Fitting a minibinder to a Cupriavidus zinc-finger protein

A surface of small nonpolar side chains, exposed backbone and scattered charges poses a mixed chemical problem. A binder has to cover the greasy parts while giving partners to the polar groups it takes away from water. Here that surface belonged to a transcription factor zinc-finger domain-containing protein from Cupriavidus, and the binder was a helical design of 93 residues.

Target sequence: MQRITEAVDCALCHMPASRWALRQSSDGYMYDCPACGGRYSIGTSALARAKNGEVPPGLLADVRHAIARGDIPRVGRTASEWHPLDVVGRQDADADL

Starting binder: NNHHHHLSPEERALIEEKFMKIFEVIKNYKKYSDKELKKILEENKDVLSLSEQFEHMKASLERHIKKVKDKKQRKVFEDYLKGLQYLHDFYNQ

The predicted pose of the binder on its target:
Amino acid sequence: MQRITEAVDCALCHMPASRWALRQSSDGYMYDCPACGGRYSIGTSALARAKNGEVPPGLLADVRHAIARGDIPRVGRTASEWHPLDVVGRQDADADL
Amino acid sequence: NNHHHHLSPEERALIEEKFMKIFEVIKNYKKYSDKELKKILEENKDVLSLSEQFEHMKASLERHIKKVKDKKQRKVFEDYLKGLQYLHDFYNQ
Repeated sequence: MQRITEAVDCALCHMPASRWALRQSSDGYMYDCPACGGRYSIGTSALARAKNGEVPPGLLADVRHAIARGDIPRVGRTASEWHPLDVVGRQDADADL
Repeated sequence: NNHHHHLSPEERALIEEKFMKIFEVIKNYKKYSDKELKKILEENKDVLSLSEQFEHMKASLERHIKKVKDKKQRKVFEDYLKGLQYLHDFYNQ
């Protein structure tokens, strides 16, 4: 089953990127952002805040750092707080996230 | 070299701001003089580890271009790659 990829601005750095909806039941999107160095996932609540520039200081740097070490980080939050950055996969191994 | 995690939130935010400037320069490199480019790159080369960053971004962008099937979208990323390569070559002068 083919993923539907959109050309968008990265939610964090605003450089050209691609994104697709996460598979089944998973909240949000996967972004593939060359400027960030690879893929990260982001939940719907976190994405809404990121589009308004309402993110914790250093989030972009932390995401880029995780990507540089080969991880696929996930950016998420509840209604009231940001989650610590999770790792949901590896850049070279997890093609279908 | 994982010293990034020992930085305060404010220090990480400053590093983010510096990356955002580099990204803007990549998109708009033709608007900058050689003197301006040299100054920007020299001011950021060590604090951002620009040599490693350019290599990492180039690899990611090349992989991305291979996956993009739409010609108009691929051209956007190819033009972006031209800017990245231009700055990387300039950095290595």

At the start, the binder's first helix lay against target residues G58 to R64 and reached target C13, M15 and A35. Its third helix crossed target D32 and P34, and its fourth covered target P16 and A17. Every verdict on binding here came from a prediction about the interface, so structures and outcomes alike were computed rather than measured. Each step made its swaps in the baseline, the best design up to that point.

The first step, R12K/H56Q, was predicted to improve binding. On the binder's first helix, lysine kept arginine's salt bridge to target D62 and also settled against target G58 and A61. On the third helix, H56 had only grazed target G37, whereas glutamine rested on it and hydrogen-bonded to the backbone of target I67. Binder S60 and R63 also picked up polar contacts with target D32. Either swap could have been responsible, and both entered the baseline.

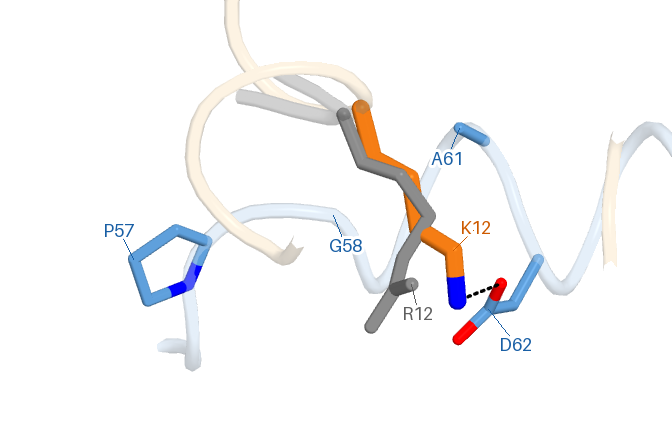
R12K beside target G58, A61 and D62, with the old side chain in gray, the new one in orange and target residues in blue. In every panel, a dashed line is a polar contact in that particular model; the discussion ignores those that don't recur across predictions.

With H64N/K67S, predicted affinity rose. Both positions lay on the third helix. Asparagine gave up histidine's packing against target D32 and P34 but preserved the hydrogen bonds to target S18 and the D32 backbone. Binder K67 had no steady partner in the baseline, while serine met target T5, and neighboring binder V68 reached target A7. Smaller side chains may have fitted this edge of the site more easily. The pair was carried forward.

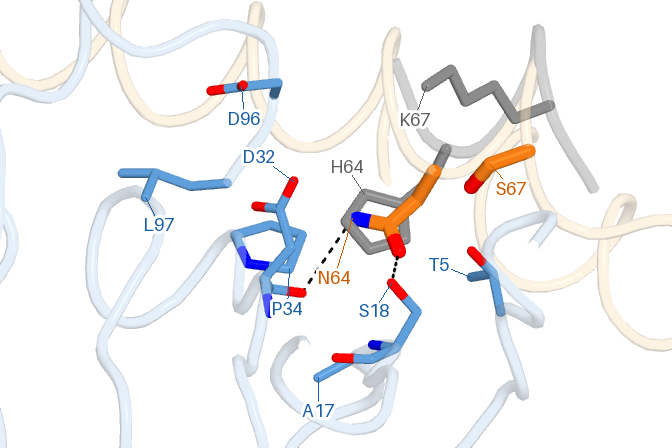
H64N/K67S with target T5, S18, D32 and P34.

H4T/E52N was computed to be unfavorable. From a loop near the binder's N-terminus, H4 had lain against target A61 and H65 and hydrogen-bonded to target D62. The shorter threonine merely brushed H65. Binder position 52 made no lasting contact in either form, which points toward the lost histidine without proving it the cause.

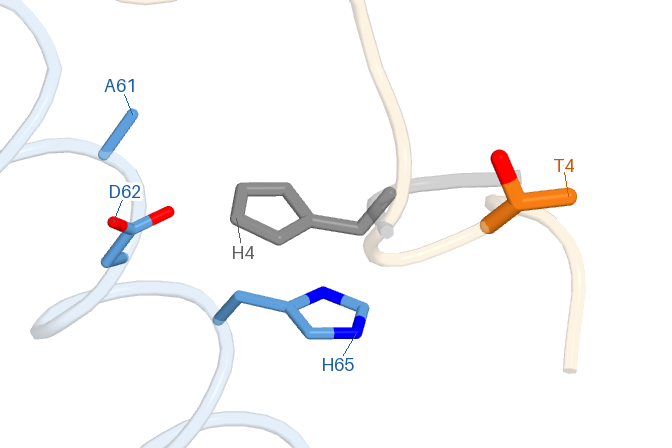
H4T near target A61, D62 and H65.

F23K/N64K sent predicted affinity down sharply. The variant could not be placed reliably on the target, so there were no new contacts to read. In the baseline, binder F23 sat among target M15, A35 and R64, and binder N64 bonded to target S18 and D32. A positive charge at position 23 would plausibly be costly between nonpolar groups and an arginine.

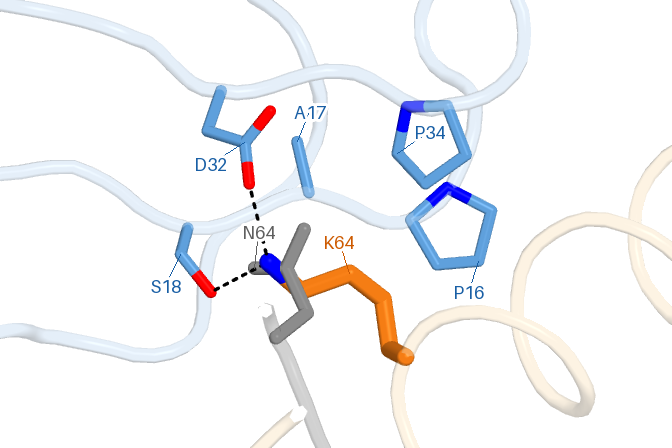
N64K with target S18, D32 and P34.

The next step, K12W/F77Y, was predicted to impair binding severely. Tryptophan still covered target G58 and A61 but could not form the salt bridge to target D62, and binder H4 lost its hold on the same helix. On the binder's fourth helix, tyrosine stayed on target P16 and traded packing against target A17 for a hydrogen bond to its backbone. Leaving D62 without either binder partner was a likely cost.

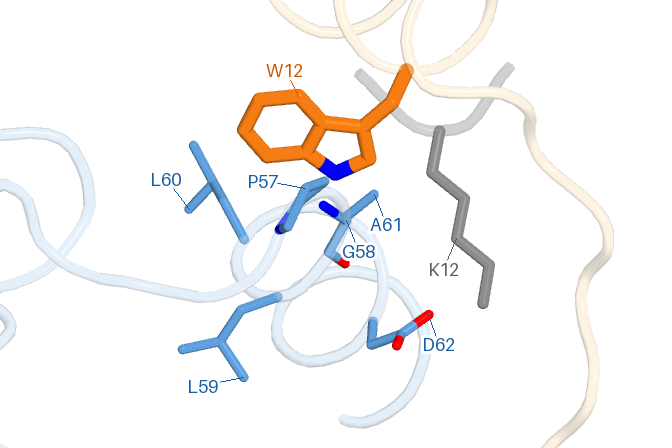
K12W alongside target residues P57 through D62.

For E16S/N64S, predicted affinity fell steeply. Binder E16 had hydrogen-bonded to the target backbone from G58 through A61, where a helix begins. A carboxylate suits such a spot because a helix's first turn leaves backbone NH groups unpaired. Serine, much shorter and uncharged, made no stable contact there. At binder position 64, serine kept a hydrogen bond to target S18 but lost asparagine's bonds to the backbone.

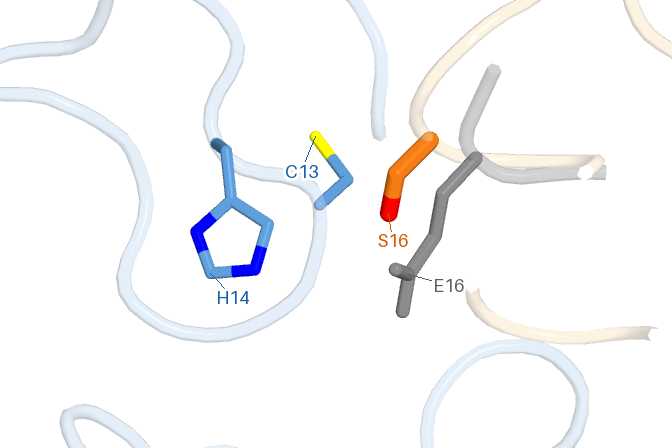
E16S with target C13 and H14, the old binder laid onto the new pose.

Q56F/N64H lowered predicted affinity. Phenylalanine spread over target C36, G37, I67 and A68, at the price of glutamine's hydrogen bond to the I67 backbone. Histidine again lay against target D32 and P34, bonding to S18 and D32 but without asparagine's backbone bonds. Binder S60 also let go of target D32. The added packing apparently did not repay the polar contacts it displaced.

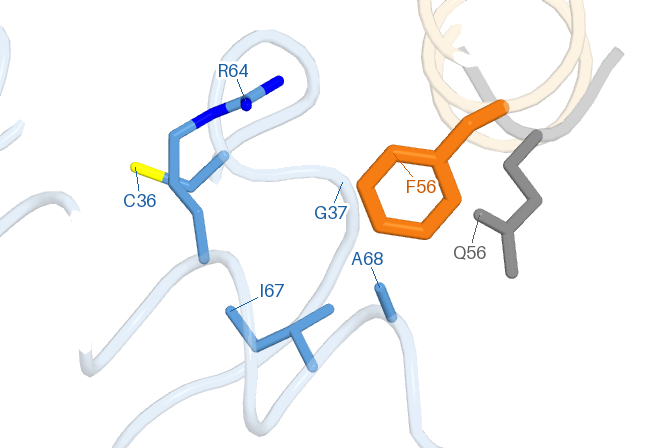
Q56F with target C36, G37, I67 and A68, the old binder laid onto the new pose.

K12L/R63W was computed to be strongly unfavorable. Leucine stayed against target G58 and A61 without pairing with target D62. Binder R63 had formed a salt bridge with target D32 while sitting close to the like charge of target R39. Tryptophan removed that repulsion and contacted target W20, D32 and R39, but each swap sacrificed a salt bridge, which may have outweighed the relief.

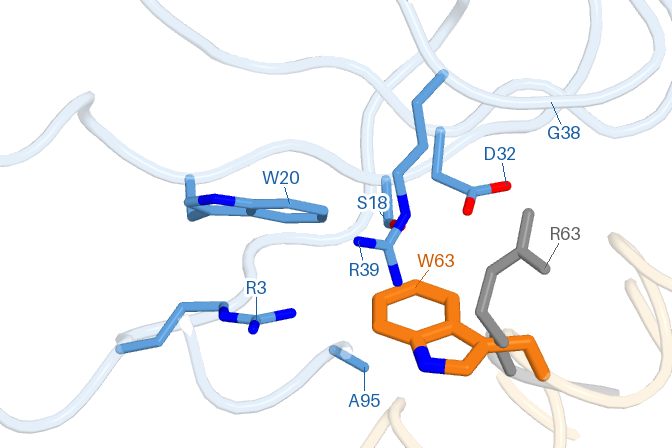
R63W among target W20, D32 and R39.

F77Y/Y80E brought a large drop in predicted affinity. Tyrosine at 77 touched target P16 and P34 and bonded to the backbone of target A17. A turn farther along the fourth helix, Y80 had rested on target P34, and glutamate found no partner, as might be expected of a charge facing proline. The distant binder H4 also lost its contacts, which the local changes did not explain.

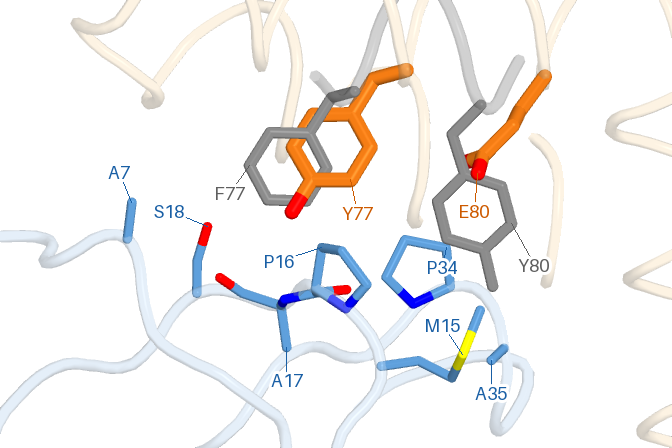
F77Y/Y80E facing target M15, P16, A17 and P34.

Q56M/N64Y was predicted to impair binding greatly. Methionine lay against target G37 and A68 but lacked the amide that had bonded to the backbone of target I67. Tyrosine behaved much as histidine had, covering target D32 and P34 and bonding to S18 and D32, while asparagine's backbone bonds disappeared. Binder S60 and S67 lost contacts too, suggesting that the third helix accommodated this pair poorly.

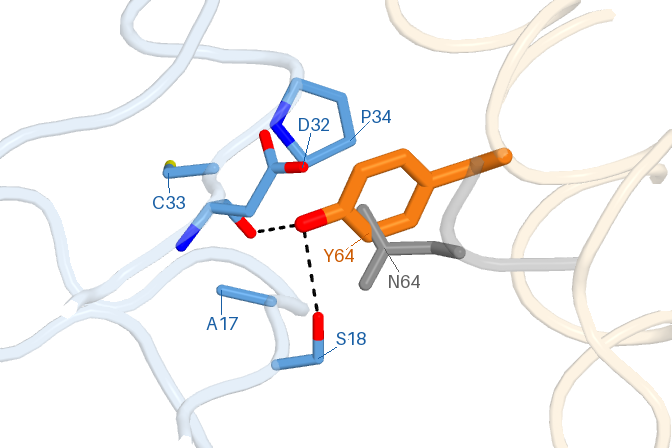
N64Y beside target S18, D32 and P34.

After Q56K/Y80K, predicted affinity was far lower. Lysine at 56 reached target G37 and A68 without the hydrogen bond to target I67, and lysine at 80 lost the ring's contact with target P34. The binder shifted on the target, and its H4 came away. Neither charge had now found a partner at position 80, although neither was tested alone.

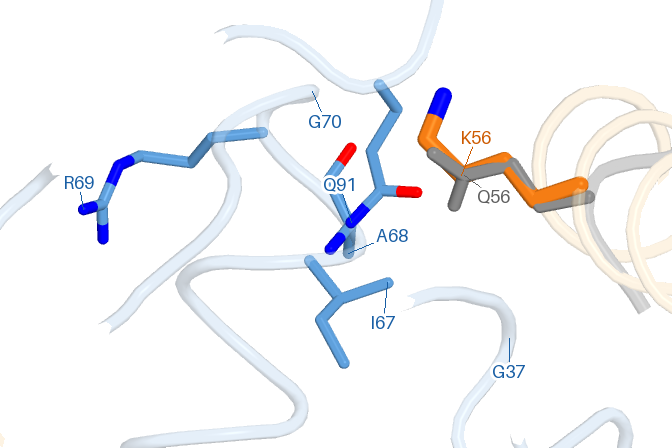
Q56K near target G37, I67 and A68.

K12F/F19L was computed to be unfavorable. Phenylalanine at 12 lay farther along the target helix, against A61, R64, H65 and A68, and the salt bridge to target D62 was gone. Binder H4 lost its contacts there, perhaps displaced by the ring, though the backbone of binder L7 gained a bond to target H65. Leucine at 19 did not maintain the old contact with target R64.

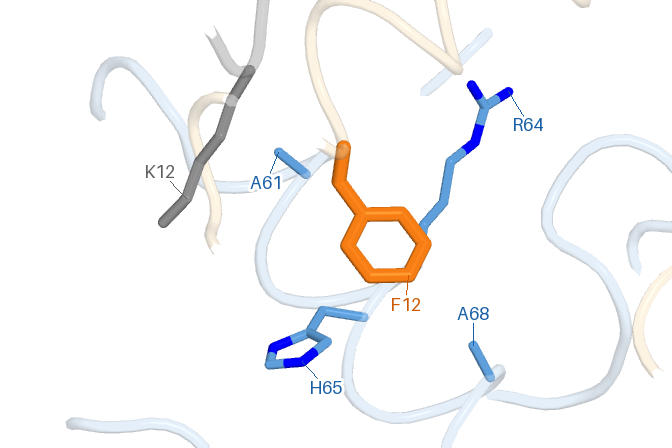
K12F with target A61, R64, H65 and A68, the old binder laid onto the new pose.

F19E/F90L was computed to be favorable. On the first helix, F19 had simply leaned on target R64. Glutamate kept that contact and added a salt bridge, suiting both the arginine's hydrocarbon stem and its charged tip. Binder position 90, on the fourth helix, had no steady contact before or after. The new ion pair was the likelier explanation, but the swaps were not separated, and both joined the baseline.

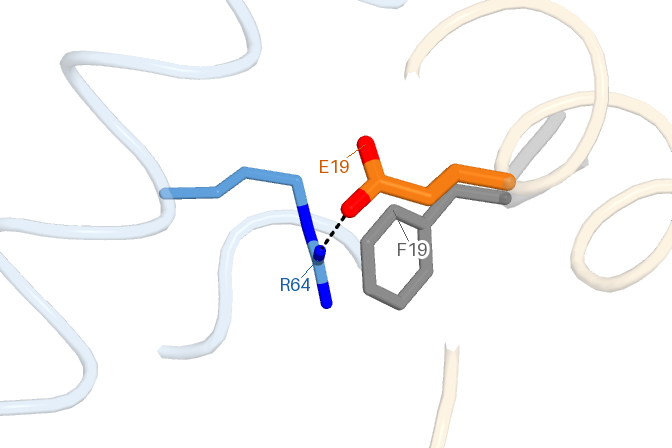
F19E next to target R64.

M20K/K71P left predicted affinity essentially unchanged. Lysine lost methionine's contact with target C13, while binder position 71 engaged the target in neither form. Binder E24 gained a contact with target M15, and some contacts with target R64 and S18 dropped away. The contacts did not explain why these losses cost so little. The baseline stayed as it was.

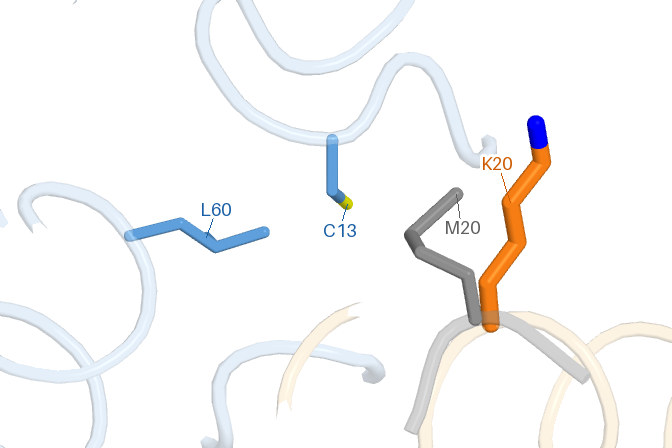
M20K with target C13 and L60.

E16W/L61I was predicted to impair binding. Tryptophan replaced glutamate's backbone hydrogen bonds with packing against target C13, L60 and R64. On the third helix, isoleucine touched target P34 just as leucine had. As with serine earlier, the likely problem at binder position 16 was the missing carboxylate at the start of the target helix.

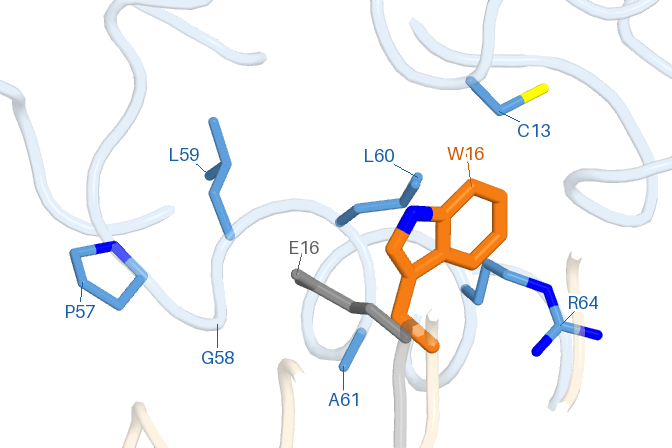
E16W among target C13, G58, L60, A61 and R64.

With S60I/V76Y, predicted affinity fell a long way. Binder S60 had combined contact with target P34 and a hydrogen bond to target D32. Isoleucine touched target P34 and G37 but had no hydroxyl to offer. Tyrosine at 76 sat on target P16, as valine had. Binder H4 and K12 also lost contacts, so the extra bulk may have disturbed the wider fit.

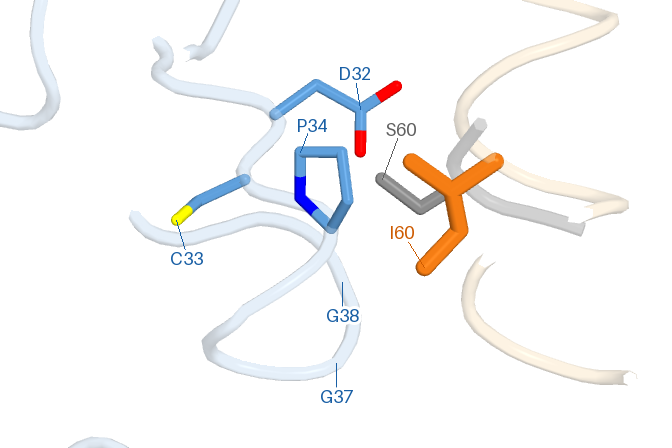
S60I beside target D32, P34 and G37.

F23I/S60D was computed to be highly unfavorable. No dependable binding arrangement emerged, leaving only the old contacts to reason from. Branched isoleucine may not have spanned target M15, A35 and R64 as the phenyl ring did. Aspartate would have put a negative charge where serine had bonded to the equally negative target D32.

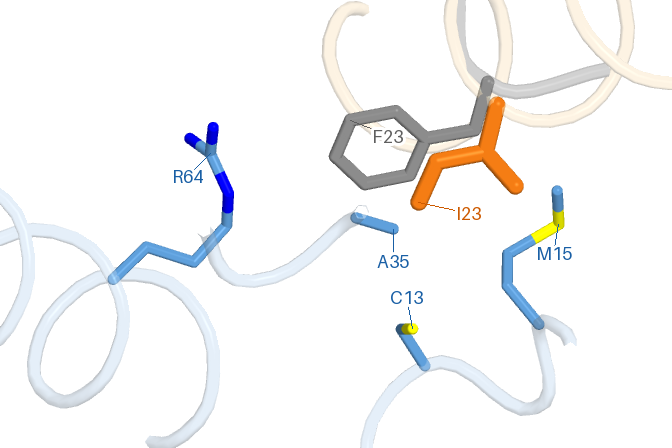
F23I with target M15, A35 and R64, the variant laid onto the earlier design's pose.

The best design overall carried R12K/F19E/H56Q/H64N/K67S/F90L. Its predicted binding was far better than that of the starting design, and its interface was modelled with confidence.

Final binder: NNHHHHLSPEEKALIEEKEMKIFEVIKNYKKYSDKELKKILEENKDVLSLSEQFEQMKASLERNIKSVKDKKQRKVFEDYLKGLQYLHDLYNQ

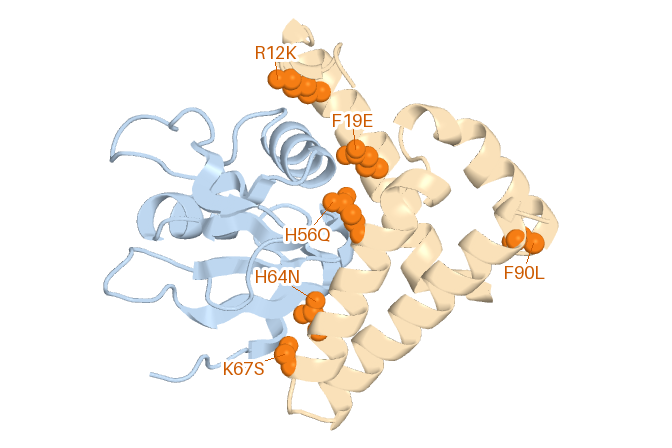
The whole final complex, with the target in pale blue, the binder in pale orange and side chains that differ from the start as orange spheres.

Because every swap came with a partner, the preferences of single positions remain inferences. Along the target helix, the predictions favored matched polar chemistry from the binder: lysine at 12 and histidine at 4 for target D62, glutamate at 16 for the backbone of target G58 to A61, and glutamate at 19 for target R64. On the binder's third helix, they favored glutamine at 56 and asparagine at 64 to bond with target backbone, serine at 60 and arginine at 63 for target D32, and a small serine at 67 beside target T5.

Nonpolar coverage was favored over target M15, P16, P34 and A35, supplied by binder rings at 23, 77 and 80 and aliphatic side chains at 57, 61 and 76. The predictions argued against charges at binder positions 23 and 80, an acid facing target D32, and tyrosine in place of binder F77. Most consistently, they disfavored giving up a salt bridge or a backbone hydrogen bond in exchange for more hydrophobic packing.